Side-chain preferences of a minibinder against an orphan protein

The binder covered a largely helical surface of the target, an orphan protein, where exposed methionines and leucines lay among charged side chains, loops and a short stretch of strand. The 79-residue minibinder met this surface with its first and third helices. All structures and outcomes described here came from computation, and no affinity was measured.

Target sequence: MKQSLLRESDLEKLKLEHDAAKLFLRCYEQQYGTPMRHIWHNEPNMPDISCYQDGERLDIEVAHLYGSEKEAMAVLGRPLSLETQRELAAMAQAPTEQRLRFALGRLLKQKAYKRYHSERTWLLIRNASTLWHHCDFVAVVGHLDYPSNHAFEQIWLLTDFYNPDLIRLDT

Starting binder sequence: SEEEEDPETLAEIADDAAGVMGRLAEEGGAEADRKAYRDIRALMRRVAREVKDPDKRRRALKALRELLEMVEERMRARQ

The first candidate combined K62H and M70Q in helix 3. Binder Lys62 had formed a salt bridge with target Glu83, and Met70 had rested against target Met73 and Arg78. Predicted binding was reduced relative to the starting design. No reliable bound arrangement emerged, and this candidate alone could not separate the two effects.

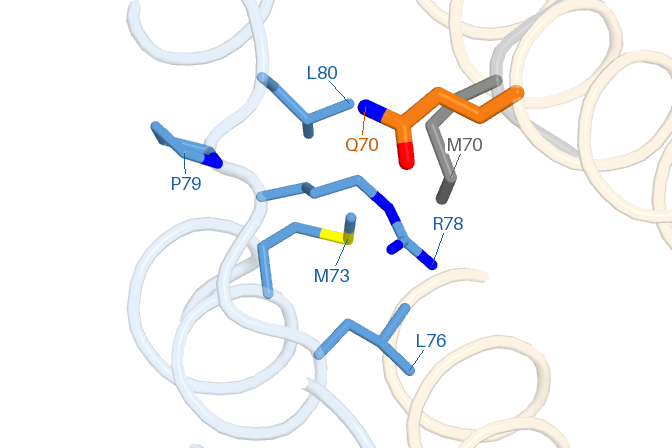
M70Q near target Met73 and Arg78, with the old side chain gray, the new one orange and target residues blue. Only one of the repeated predictions is pictured each time, with dashes for its possible hydrogen bonds; the discussion ignores those that don't recur across predictions.

Next, A25Q replaced a helix 1 alanine that touched target Val75 and Leu76. Computed binding went down. The binder could not be placed with confidence, but a long polar side chain plausibly fitted poorly against this hydrophobic pair.

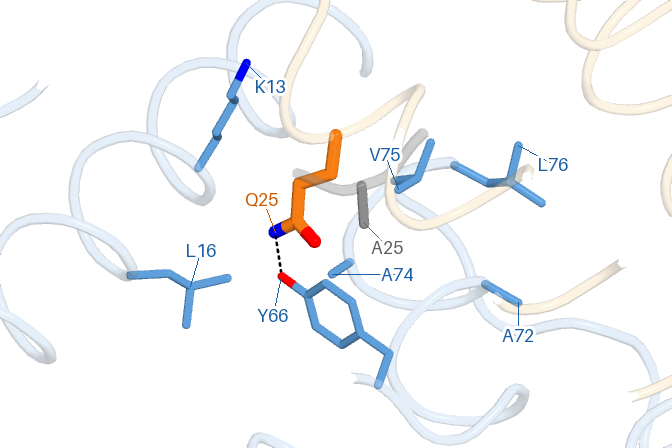
A25Q beside target Ala72, Val75 and Leu76.

M70Q was then tried alone, changing the residue that lay against target Met73 and Arg78. It came out behind the starting design in the prediction, with no dependable pose. Glutamine was thus unfavorable even without K62H, perhaps because an amide substitutes poorly for methionine's nonpolar end.

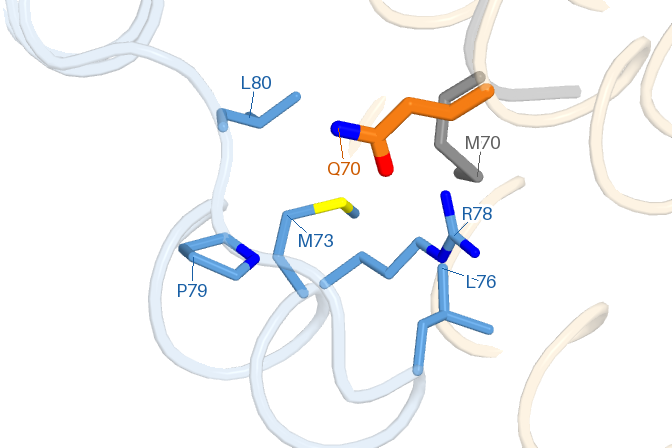
M70Q with target Met73, Leu76, Arg78 and Leu80.

The mutation A18L enlarged a helix 1 residue in contact with target Ser68 and Glu69. Predicted binding was greatly improved, and this candidate became the current lead. Leu18 kept both neighbors, reached target Tyr66 and Gly67, and gained a backbone hydrogen bond to Glu69. Binder Glu26 also met Tyr66, while binder Asp15 lost its packing against target Arg99. Leucine probably filled space along the target loop that alanine had left open.

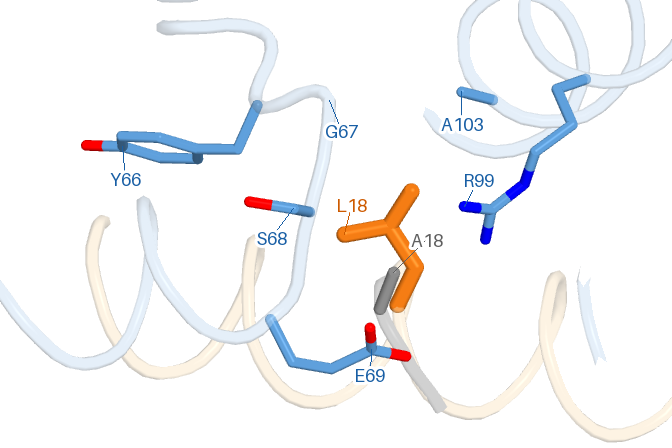
A18L alongside target Tyr66, Gly67, Ser68 and Glu69.

With Leu18 in place, M70L put a branched side chain where methionine had touched target Met73 and Arg78. The mutation was expected to reduce affinity. Leu70 retained both partners, but binder Leu18 lost its contacts with target Glu69, and binder Asp15 its salt bridge to target Arg99. The altered shape may have shifted how the binder sat.

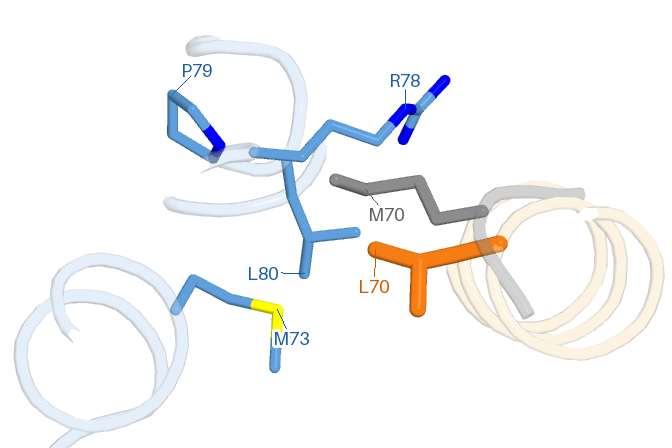
M70L near target Met73, Arg78 and Leu80.

G19A added a methyl group to a helix 1 glycine that only grazed target Arg106. Computed binding went up, and Ala19 joined Leu18 in the current lead. Contact with Arg106 remained marginal, although binder Arg74 now reached target Leu6. The local contacts explained little, and alanine may instead have steadied the helix, since it favors that conformation more than glycine does.

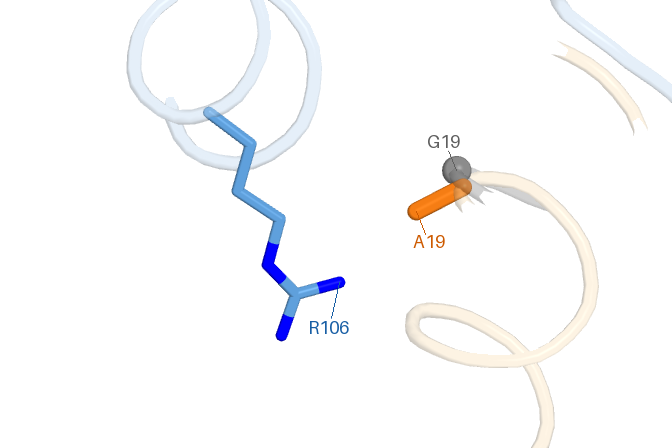
G19A opposite target Arg106.

I13V shortened a helix 1 side chain lying against target Met91. This candidate came out far behind in the prediction. Val13 still touched Met91, so the contacts did not account for the drop, though losing a carbon could have loosened the fit.

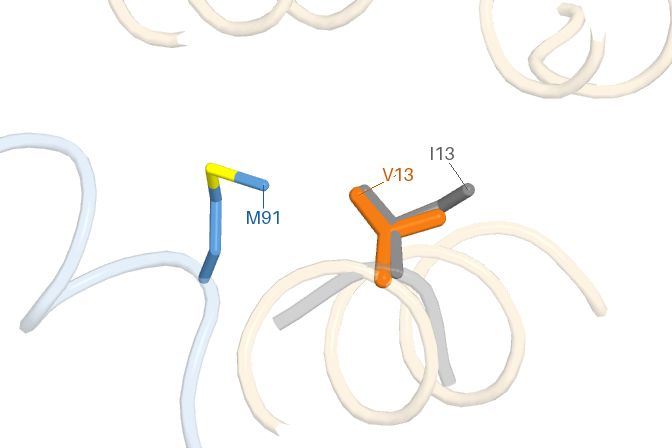
I13V next to target Met91.

M70L was revisited in the current lead, where binder Met70 touched target Met73, Leu76 and Arg78. Predicted binding was sharply reduced. Leu70 did not reach Leu76, binder Leu18 again parted from target Glu69, and binder Ala25 lost target Ala72. The position appeared to need methionine's reach and flexibility as well as its hydrophobicity.

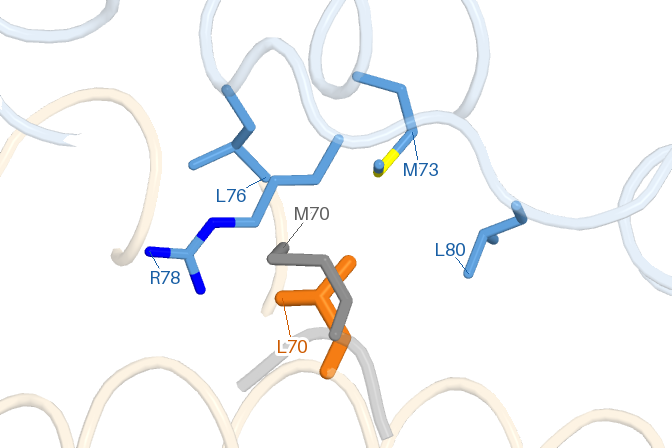
M70L among target Met73, Leu76, Arg78 and Leu80.

E26R reversed a charge in helix 1. Binder Glu26 had lain against target Ala63, His64 and Tyr66, with hydrogen bonds to Tyr66, to both backbone and side chain of His64, and from its own backbone to target Lys13. Computed binding went down steeply, and no trustworthy pose was found. Arginine is longer and its side chain donates hydrogen bonds, so it probably could not replace an acceptor in this network.

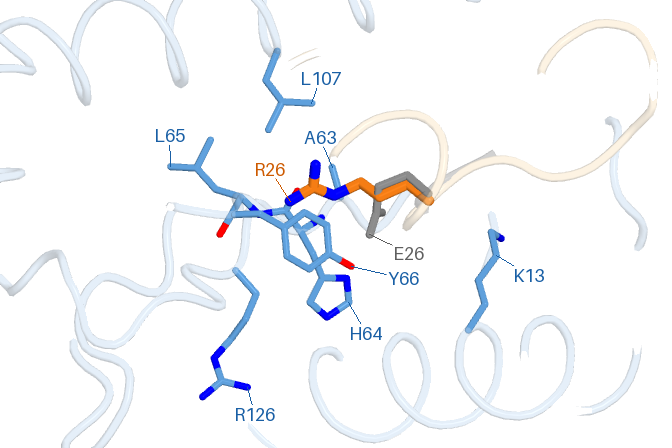
E26R laid onto the earlier design's pose, near target Lys13, Ala63, His64 and Tyr66.

Another candidate carried A11N, at a helix 1 alanine whose backbone was hydrogen-bonded to that of target Met91. It was expected to reduce affinity substantially. Asn11 kept the bond and touched target Ala94, but farther along the helix, binder Leu18 lost its hydrogen bond to target Glu69, and binder Met21 and Ala25 drew away from target Glu69 and Tyr66, respectively. Extra bulk at such a close approach may have displaced the helix.

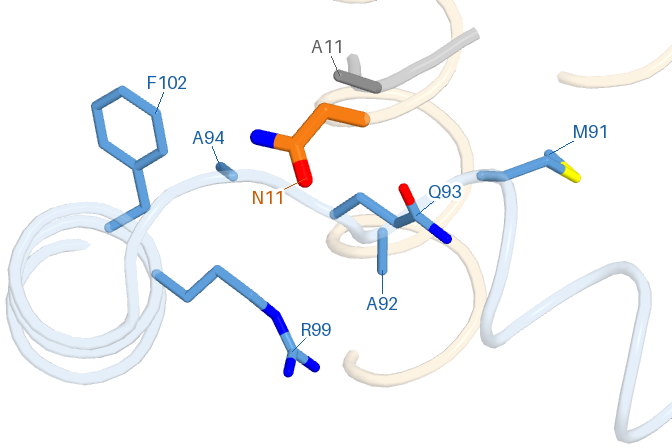
A11N beside target Met91 and Ala94.

In helix 3, E66D shortened a glutamate that nestled against target Leu80, Ser81 and Thr84 and hydrogen-bonded to the latter two. Predicted binding was greatly reduced. Asp66 held on to Thr84 and gained a salt bridge with target Arg78, but gave up Leu80 and Ser81, while binder Arg74 and Ala77 left target Leu6. With charge preserved, length seemed to be what mattered.

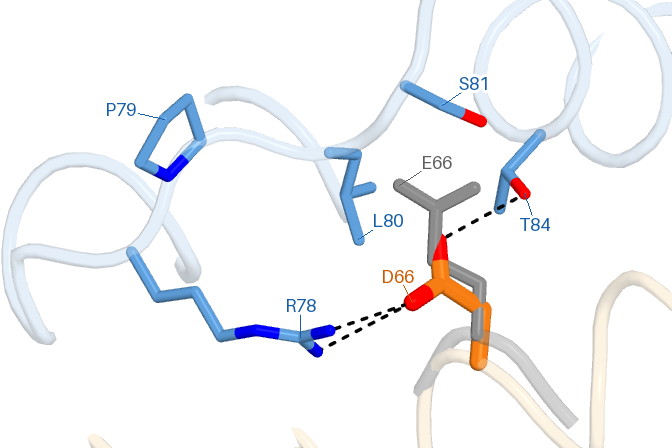
E66D with target Arg78, Leu80, Ser81 and Thr84.

D33E and M70L were then introduced together. Binder Asp33, in helix 2, had no consistent partner, whereas Met70 touched target Met73, Leu76 and Arg78. In the prediction, the pair fell far behind. Glu33 remained unengaged, Leu70 traded Met73 for target Leu80, and the binder's contacts with target Leu6 disappeared. This agreed with the earlier leucine results, although a contribution from D33E could not be excluded.

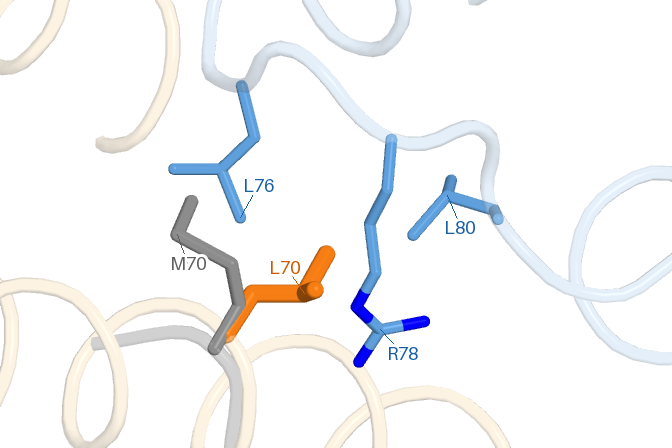
M70L near target Leu76, Arg78 and Leu80, with the old binder laid onto the new pose.

P7D replaced a proline early in helix 1 that just brushed target Gln93. Computed binding went down markedly. Asp7 made no lasting contact, binder Ala11 lost its backbone bond to target Met91, and binder Leu18 lost target Glu69. Proline's rigidity may have helped position the start of the helix.

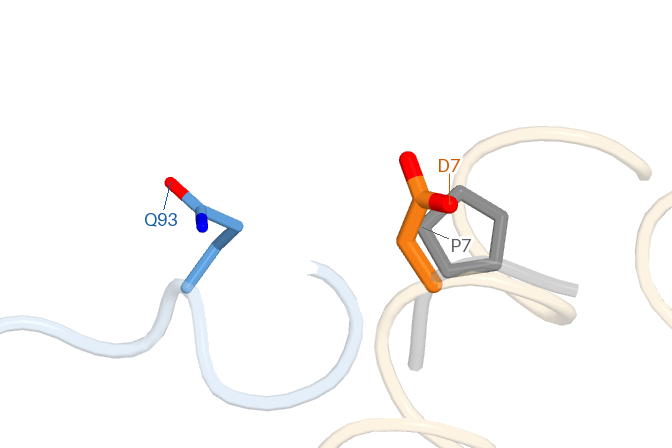
P7D and target Gln93.

A11I was paired with A17Y, enlarging two helix 1 alanines, the former backbone-bonded to target Met91 and the latter scarcely reaching target Glu69. The combination was expected to reduce affinity greatly, and its bound position was uncertain. Crowding at position 11 would fit the A11N result, but neither mutation was isolated.

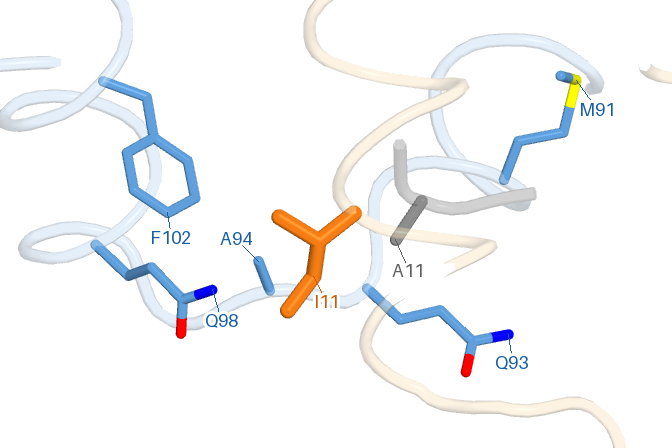
A11I laid onto the earlier design's pose, near target Met91, Ala94 and Phe102.

D16E and R23E also came together in helix 1. Binder Asp16 had formed a salt bridge with target Arg106, and binder Arg23 had leaned on target Gln110. Predicted binding was improved, and both mutations entered the current lead. Both glutamates paired with Arg106, Glu16 also touched target Phe102, and Glu23 kept Gln110. Nearby, binder Asp15 reached Phe102 and binder Glu27 gained a salt bridge to target Lys111. A better charge match with this basic helix was the likely reason, particularly as Arg23 had sat close to Arg106 in the starting design, but neither mutation could be credited separately.

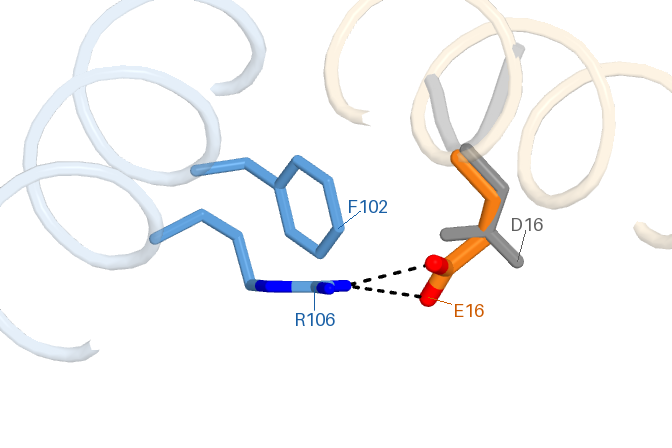
D16E facing target Phe102 and Arg106.

D33E was tried alone on this background, lengthening the helix 2 aspartate that lacked a regular target partner. The candidate came out behind in the prediction. Glu33 formed a salt bridge with target Arg7, and binder Arg74 gained hydrogen bonds, but Arg74 also approached the like charge of Arg7, and both it and binder Ala77 lost target Leu6. These costs may have outweighed the new bonds.

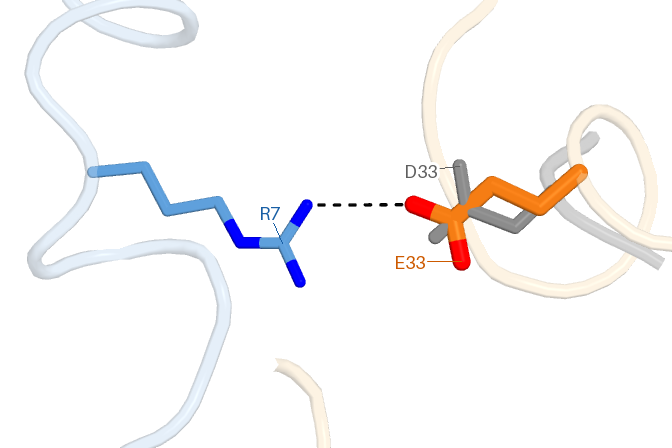
D33E near target Arg7.

The best design overall carried D16E, A18L, G19A and R23E. It came out far ahead of the starting design in the prediction, with a confidently modelled interface.

Final binder sequence: SEEEEDPETLAEIADEALAVMGELAEEGGAEADRKAYRDIRALMRRVAREVKDPDKRRRALKALRELLEMVEERMRARQ

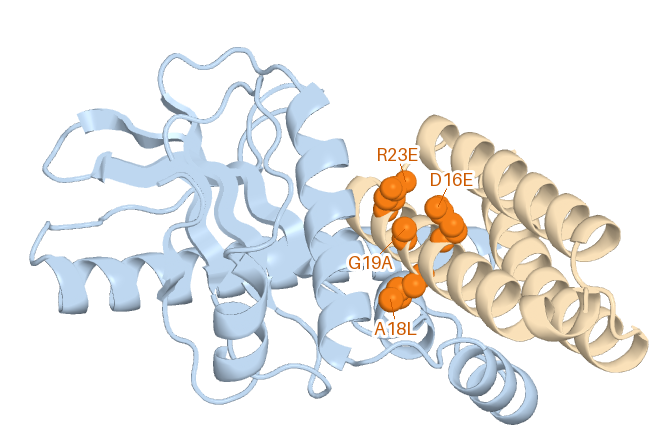
The whole final complex, with the target pale blue, the binder pale orange and the side chains changed by D16E, A18L, G19A and R23E as orange spheres.

Overall, the predictions favored closely fitted nonpolar residues on binder helices 1 and 3: Ile13 against target Met91, Leu18 along target Tyr66 to Glu69, and Met70 among target Met73, Leu76 and Arg78. They favored alanine at binder positions 11, 19 and 25, and proline at 7. Glutamate was preferred at 16 and 23, taken together, facing target Arg106, and at 26 and 66, hydrogen-bonding around target His64 and Ser81, respectively. The predictions disfavored shortening Ile13 or Glu66, reversing the charge of Glu26, placing larger amides at 11 or 25, putting aspartate at 7 or glutamate at 33, and replacing Met70 with glutamine or leucine.